Interviewer: The target is glycine cleavage system H protein: MSVPTDRSYTAEHEWVLVDGSVATVGITEFAAEALGDVVFVQLPDVGAQLTAGEACGEIESTKSVSDLFAPVTGSVIEVNSAIDAGPETVNSDPYGAGWLFRVEIATAGELLDAAAYAALTSGE

The starting minibinder is: SNRFFAVYFKFLTPRGKEVRKRLIAAMRKYKGLPEEAEEEFYEEMRAILEEILTEEEADDFARWITENMFAQ

This is the structural model for those sequences.
């Protein structure tokens, strides 16, 4: 299972791709496979203030319901509106078109590089 | 795949968003329950879905979720 090296990760299986002061956030391929077919995604509202480590949304799959945790503290500036009508994109392209929301970063949370995240998912 | 494309459009309407909330609540209520709860969950899902979907659409969508939720 490939883990992109151009971004950071949380222990809760979110990825964080930073470009300047903006974080793009999604879930990893590992998480998407563990969830099964995604049915609904509940994203934070644009303008919401997030606190790193706190739940800010959720993903409902055919097999489970899982919280989505904020990887950074900051304001939500964009959500992927395509997810509402096409949540299966989270399964099919978790690192690309399956992105979930973007945050103007105030403070980063506890983030892992790709090697540390890969170690976490391989049984540590 | 997206055999449910038309169904997802119906979830975007104001009424559909309310139905979606109730579906999520039902999914949470039945998460982790034993196989004996499967028929009750299916019937609840289908009844909620029929508020905005045709009988055929509601059946297909409810079966998809139910079969995967209890596949263990």
């Amino acid at each position: 299972m490939s883990v992109p090296t151009d971004r950071s990760y949380t222990a809760e299986h979110e990825w964080v791709l930073v470009d300047g002061s903006v974080a793009t956030v999604g879930i990893t391929e590992f998480a998407a496979e563990a969830l099964g077919d995604v049915v609904f995604v509940q994203l934070p509202d644009v303008g919401a203030q997030l606190t790193a480590g706190e739940a800010c949304g959720e993903i409902e799959s055919t097999k489970s319901v899982s919280d989505l945790f904020a990887p950074v503290t900051g304001s939500v500036i964009e959500v992927n509106s395509a997810i509402d009508a096409g949540p299966e994109t989270v399964n099919s392209d978790p690192y690309g078109a399956g992105w979930l929301f973007r945050v103007e970063i105030a403070t980063a949370g506890e983030l892992l590089d790709a090697a540390a995240y890969a170690a976490l998912t391989s049984g540590e | 795949s997206n055999r449910f494309f038309a169904v997802y459009f119906k979830f975007l309407t104001p009424r559909g968003k309310e139905v979606r909330k109730r579906l999520i609540a039902a999914m949470r209520k039945y998460k982790g329950l034993p196989e004996e709860a499967e028929e009750e969950f299916y019937e609840e899902m289908r009844a909620i879905l029929e508020e905005i979907l045709t009988e055929e659409e509601a059946d297909d969508f409810a079966r998809w979720i139910t079969e995967n939720m209890f596949a263990q």

All structures and binding effects here are computed, not measured.

The first mutant has L to E at position 12 and R to T at position 28. Binder L12, in helix 1, touches target D84; binder R28, in helix 2, salt-bridges target E58 and touches V65. Is it an improvement?

Designer: No, it's predicted to be a large step backward, with no reliable binding pose. Glutamate may repel D84, and threonine cannot keep the salt bridge. The start remains the baseline.

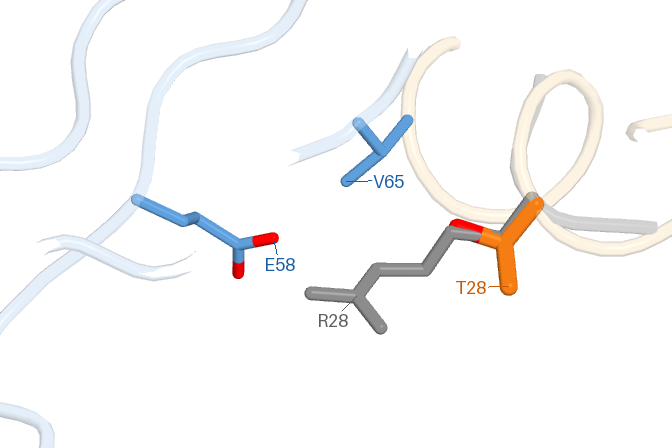
R to T at position 28, overlaid on the baseline pose, with the old side chain gray, the new orange, and target E58 and V65 blue. Only one of the repeated predictions is pictured each time, with dashes for its possible hydrogen bonds; the text follows the consensus of the predictions, so the two can differ.

Interviewer: Do L to I at position 12 and I to F at position 24 gain or lose affinity? Binder I24, in helix 2, rests against target F40, Q42 and E60.

Designer: They're expected to lose a great deal, and no clear complex forms. The ring may crowd F40, or isoleucine may fit poorly beside target D84.

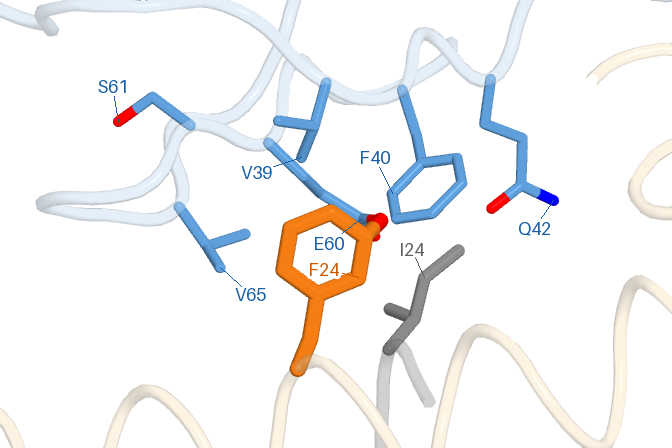
I to F at position 24, near target F40, Q42 and E60.

Interviewer: Rate Y to V at position 8 with F to M at position 61. Binder Y8 hydrogen-bonds to target V39's backbone and touches V39, F40, A85 and P87; binder F61, in helix 4, also meets V39.

Designer: Strongly negative, by prediction, with placement uncertain. Valine lacks tyrosine's hydroxyl and reach, so may leave this hydrophobic patch poorly covered.

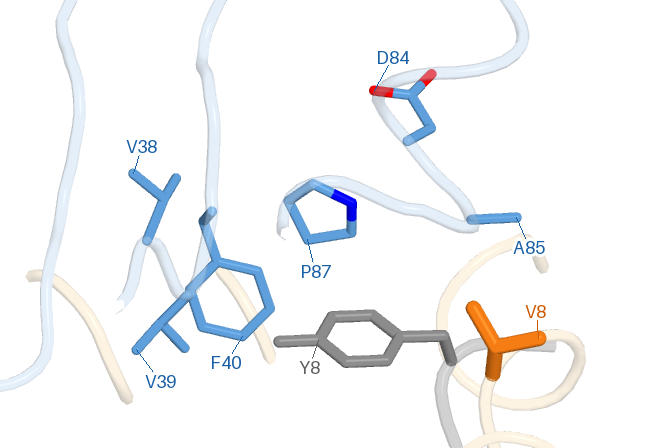
Y to V at position 8, overlaid near target V39, F40 and P87.

Interviewer: Are L to F at position 12 and I to W at position 24, beside target D84 and F40, harmful or helpful?

Designer: Very harmful in the model, which finds no convincing pose. Either ring could be too bulky.

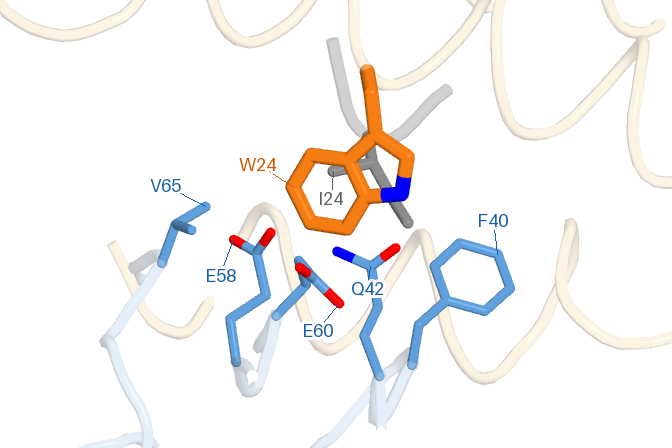
I to W at position 24, overlaid near target F40, Q42 and E60.

Interviewer: After F to M at position 11 and M to F at position 27, how well does it bind? The originals contact target F40 and V39, respectively.

Designer: Far less well, the prediction says, with no settled arrangement. Both swaps stay hydrophobic, suggesting that shape matters too.

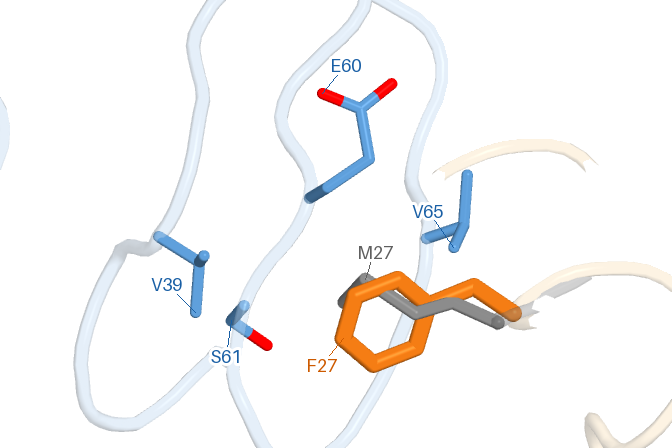
M to F at position 27, overlaid near target V39 and E60.

Interviewer: Would R to G at position 20 with R to L at position 28 beat the baseline? Binder R20 touches target F40, hydrogen-bonds to V41's backbone and salt-bridges D84.

Designer: It's predicted to fall far short, without docking reliably. Two positive charges facing target acids disappear, and glycine may loosen helix 2.

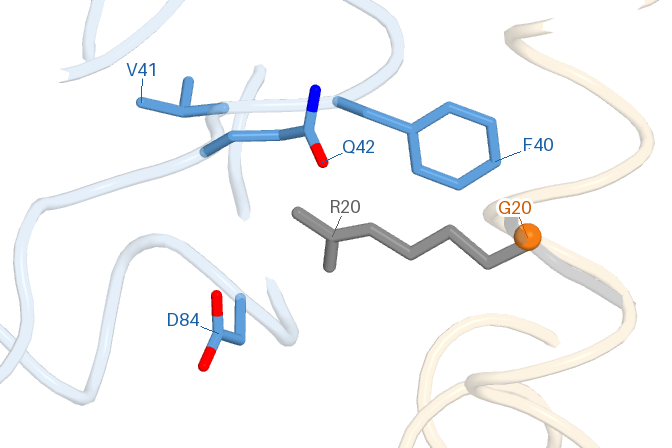
R to G at position 20, overlaid near target F40, V41 and D84.

Interviewer: Is N to P at position 2 with M to F at position 27 an improvement? Binder N2, in a loop, hydrogen-bonds to target E88.

Designer: No, it's a big computed setback, with the pose unresolved. Proline cannot donate that bond, though the recurring phenylalanine is also suspect.

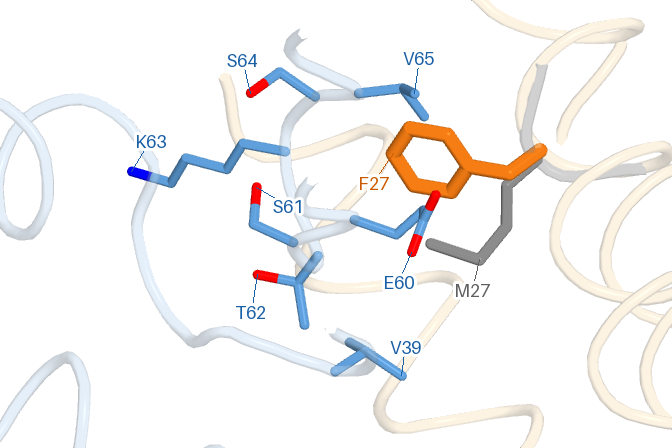
M to F at position 27, overlaid near target V39, E60 and S61.

Interviewer: Assess F to V at position 61 with I to F at position 65. Both originals lean on target V39.

Designer: Expected to lose affinity. The new phenylalanine reaches target V39 and T62, but the valine has no lasting contact. Binder F4 and F5 gain contacts while N2 and M27 lose theirs, suggesting a shifted fit.

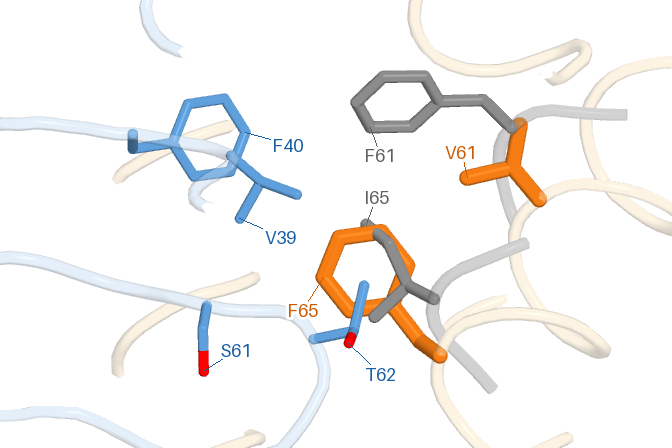
I to F at position 65 and F to V at position 61, near target V39 and T62.

Interviewer: How do you rate F to W at position 9 with L to F at position 12? The originals meet target A85 and D84.

Designer: Sharply negative in the model, with no dependable placement. Extra bulk may keep helix 1 from settling.

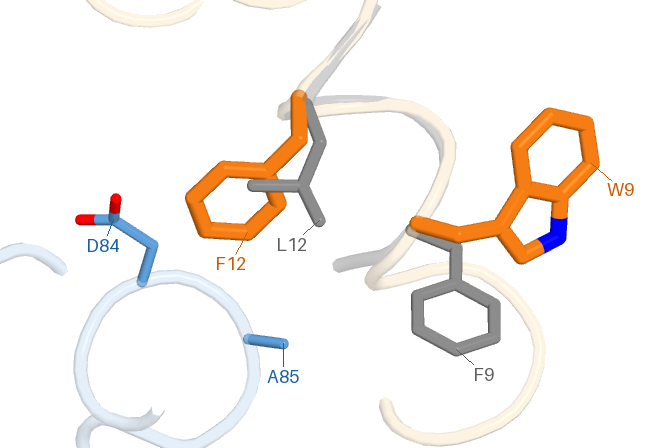
L to F at position 12 and F to W at position 9, overlaid near target D84 and A85.

Interviewer: Does I to M at both positions 24 and 65 help or harm? These isoleucines touch target F40 and V39, respectively.

Designer: It's predicted to harm greatly, leaving the complex ill-defined. Flexible methionine may pack less firmly than branched isoleucine.

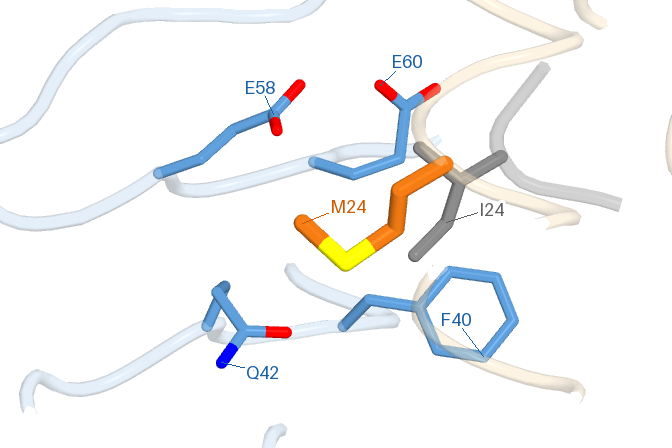
I to M at position 24, near target F40 and E60.

Interviewer: How is binding after I to V at position 24 and R to F at position 28, which face target F40 and E58?

Designer: Much weaker, by prediction, and no trustworthy pose emerges. Valine may leave a gap, and phenylalanine cannot salt-bridge the acid.

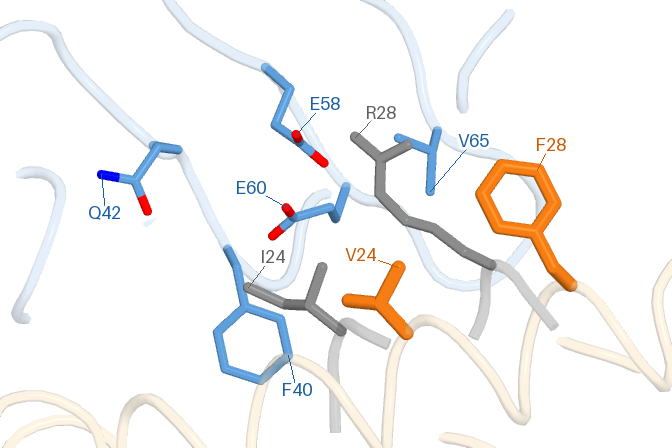
R to F at position 28 and I to V at position 24, near target F40, E58 and E60.

Interviewer: Would K to D at position 31 with N to G at position 68 win? Binder K31, in a loop, touches target S64; binder N68 touches target T62.

Designer: It's expected to trail badly, with its placement unclear. Aspartate may repel target E60, and glycine may weaken helix 4.

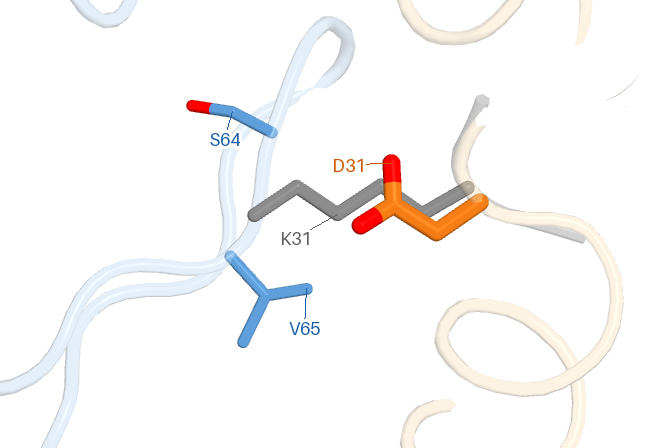
K to D at position 31, overlaid near target S64 and V65.

Interviewer: Is R to Y at position 20 with N to Q at position 68 an improvement? Those sites meet target F40 and T62.

Designer: No, the model shows a steep decline and no credible pose. Tyrosine probably cannot reproduce arginine's polar contacts, though glutamine may share the blame.

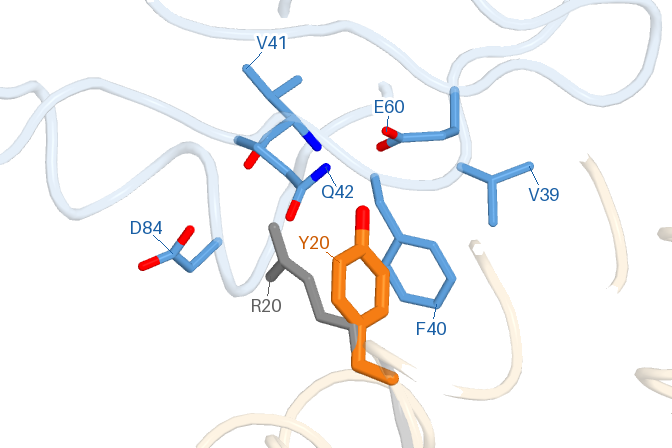
R to Y at position 20, overlaid near target F40, V41 and D84.

Interviewer: At those same sites, do R to K at position 20 and N to R at position 68 gain or lose affinity?

Designer: They're predicted to gain, making this the baseline. Binder K20 keeps only the target F40 contact, but R68 touches target T62 and salt-bridges D37. Binder K31 adds bonds to target E60 and S64's backbone, and binder M69 meets T62. The new pairings plausibly outweigh the losses.

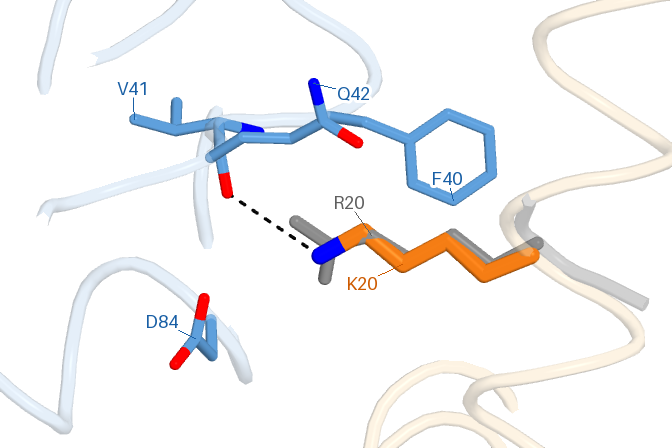
R to K at position 20, near target F40, V41 and D84.

Interviewer: Rate L to V at position 23 with R to S at position 28. Binder L23 touches target F40, and R28 now salt-bridges target E58 and E60.

Designer: Heavily negative, as computed. Valine still touches F40, but serine makes no stable contact, and binder M27 leaves F40. The lost salt bridges probably contribute.

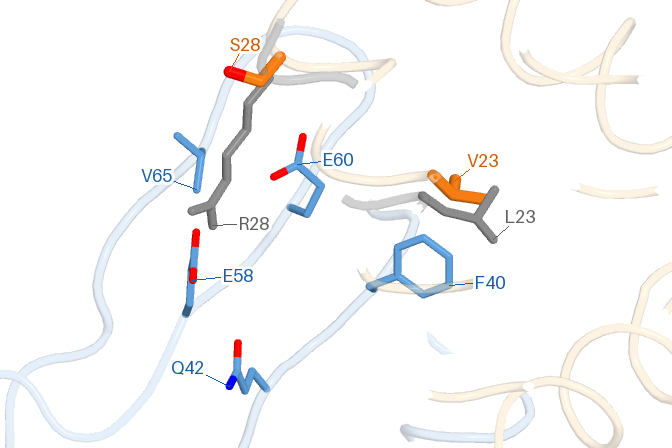
R to S at position 28 and L to V at position 23, near target F40, E58 and E60.

Interviewer: Are F to W at position 9 and L to Y at position 12 harmful or helpful? Binder F9 now lacks a consistent contact, while L12 still meets target D84.

Designer: Harmful, by prediction. Tryptophan only grazes target A85, and tyrosine hydrogen-bonds to D84's side chain and backbone. These contacts don't explain the loss.

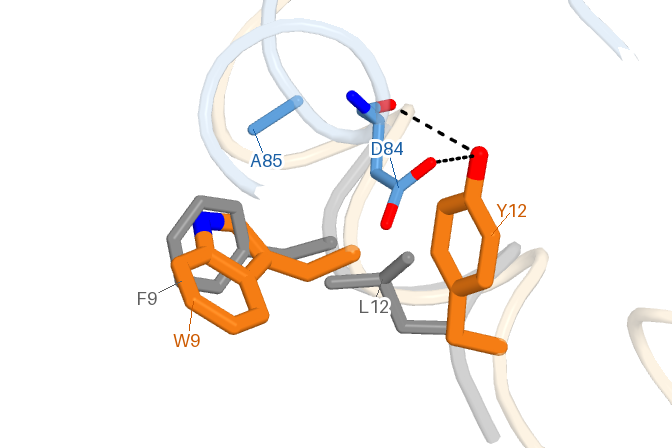
L to Y at position 12 and F to W at position 9, near target D84 and A85.

Interviewer: How well does it bind after F to Q at position 9 and K to R at position 20? Binder K20 touches just target F40.

Designer: Better, the model suggests, so both swaps carry forward. Glutamine merely brushes target A85, while arginine regains its bonds to target V41's backbone and D84. Those may explain the gain, though neither swap is isolated.

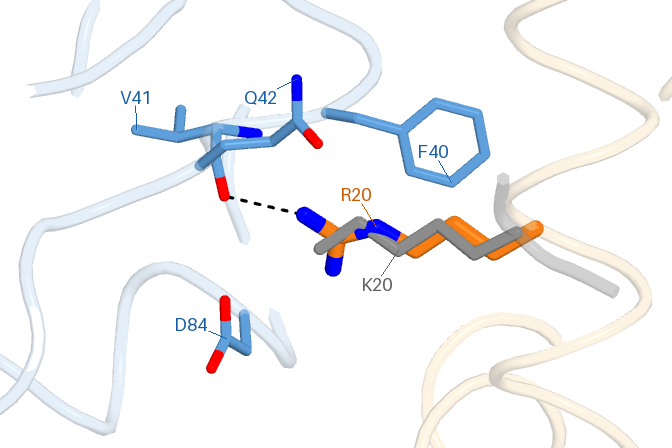
K to R at position 20, near target F40, V41 and D84.

Interviewer: Would K to R at position 31 with F to A at position 41 beat that baseline? Binder K31 salt-bridges target E60 and hydrogen-bonds to the S61 and S64 backbones. Binder F41, in helix 3, has no persistent target contact.

Designer: Yes, it's predicted to, and becomes the baseline. Arginine keeps the E60 bridge and bonds to the backbones of target S61 and K63; its broad head may suit that loop. Alanine stays off the interface but could act indirectly. Binder F61 gains target V39, while binder R20 loses its bridge to target D84, and binder R28 and M69 stop packing against target V65 and T62.

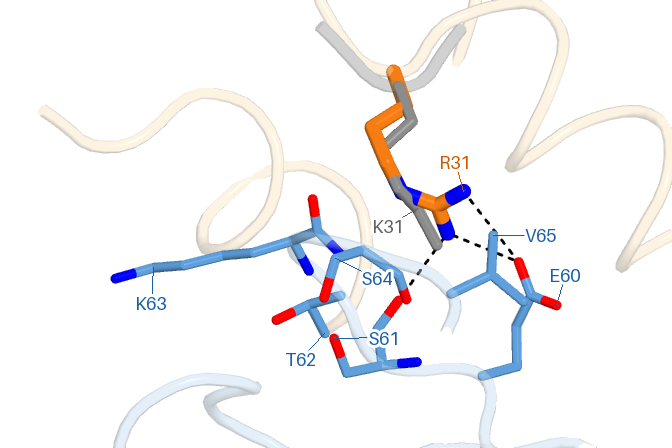
K to R at position 31, near target E60, S61 and K63.

Interviewer: Is I to R at position 24 with M to Q at position 69 an improvement? Binder I24 lies against target F40 and E60; binder M69 skims target T62.

Designer: No, it's a large predicted step backward, although arginine salt-bridges target E58 and E60 and glutamine touches T62. Binder R28 loses its packing against E60, so the arginines may compete.

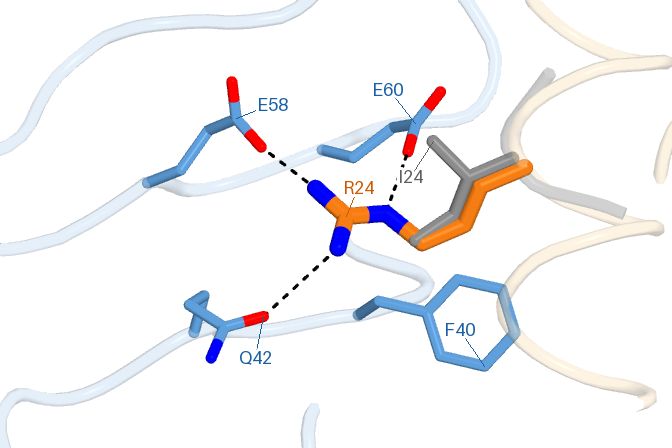
I to R at position 24, near target F40, E58 and E60.

Interviewer: Which design ranks highest?

Designer: The one with F to Q at position 9, K to R at position 31, F to A at position 41 and N to R at position 68. It's predicted to bind far better than the start, with a confidently modelled interface: SNRFFAVYQKFLTPRGKEVRKRLIAAMRKYRGLPEEAEEEAYEEMRAILEEILTEEEADDFARWITERMFAQ

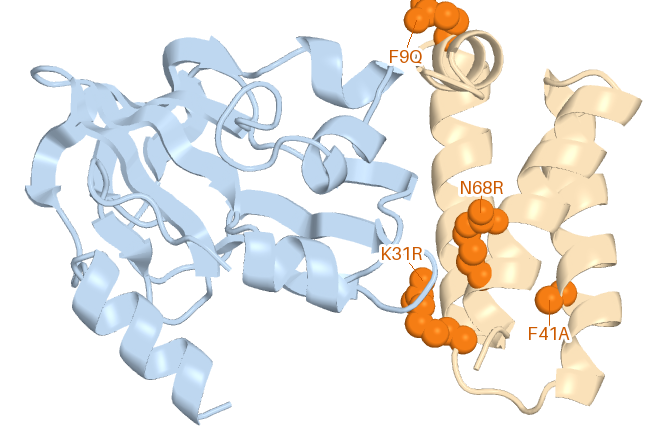
The final complex, target pale blue and binder pale orange, with side chains that differ from the start as orange spheres.

Interviewer: What does this target want from a binder?

Designer: The predictions favor hydrophobic cover over target V39 and F40, supplied by binder Y8, F11, L23, I24, M27, F61 and W64, with tyrosine also bonding to the backbone. Around that patch they favor arginines: binder R20 against target V41's backbone, R28 against target E58 and E60, R31 against E60 and the following loop, and R68 against target D37.

They disfavor mutants that remove positive charge at positions 20, 28 or 31, replace binder L12 or I24, shrink Y8, or put phenylalanine at position 27. The swaps come in pairs, so individual blame is uncertain, but extra hydrogen bonds or salt bridges alone don't ensure better predicted binding.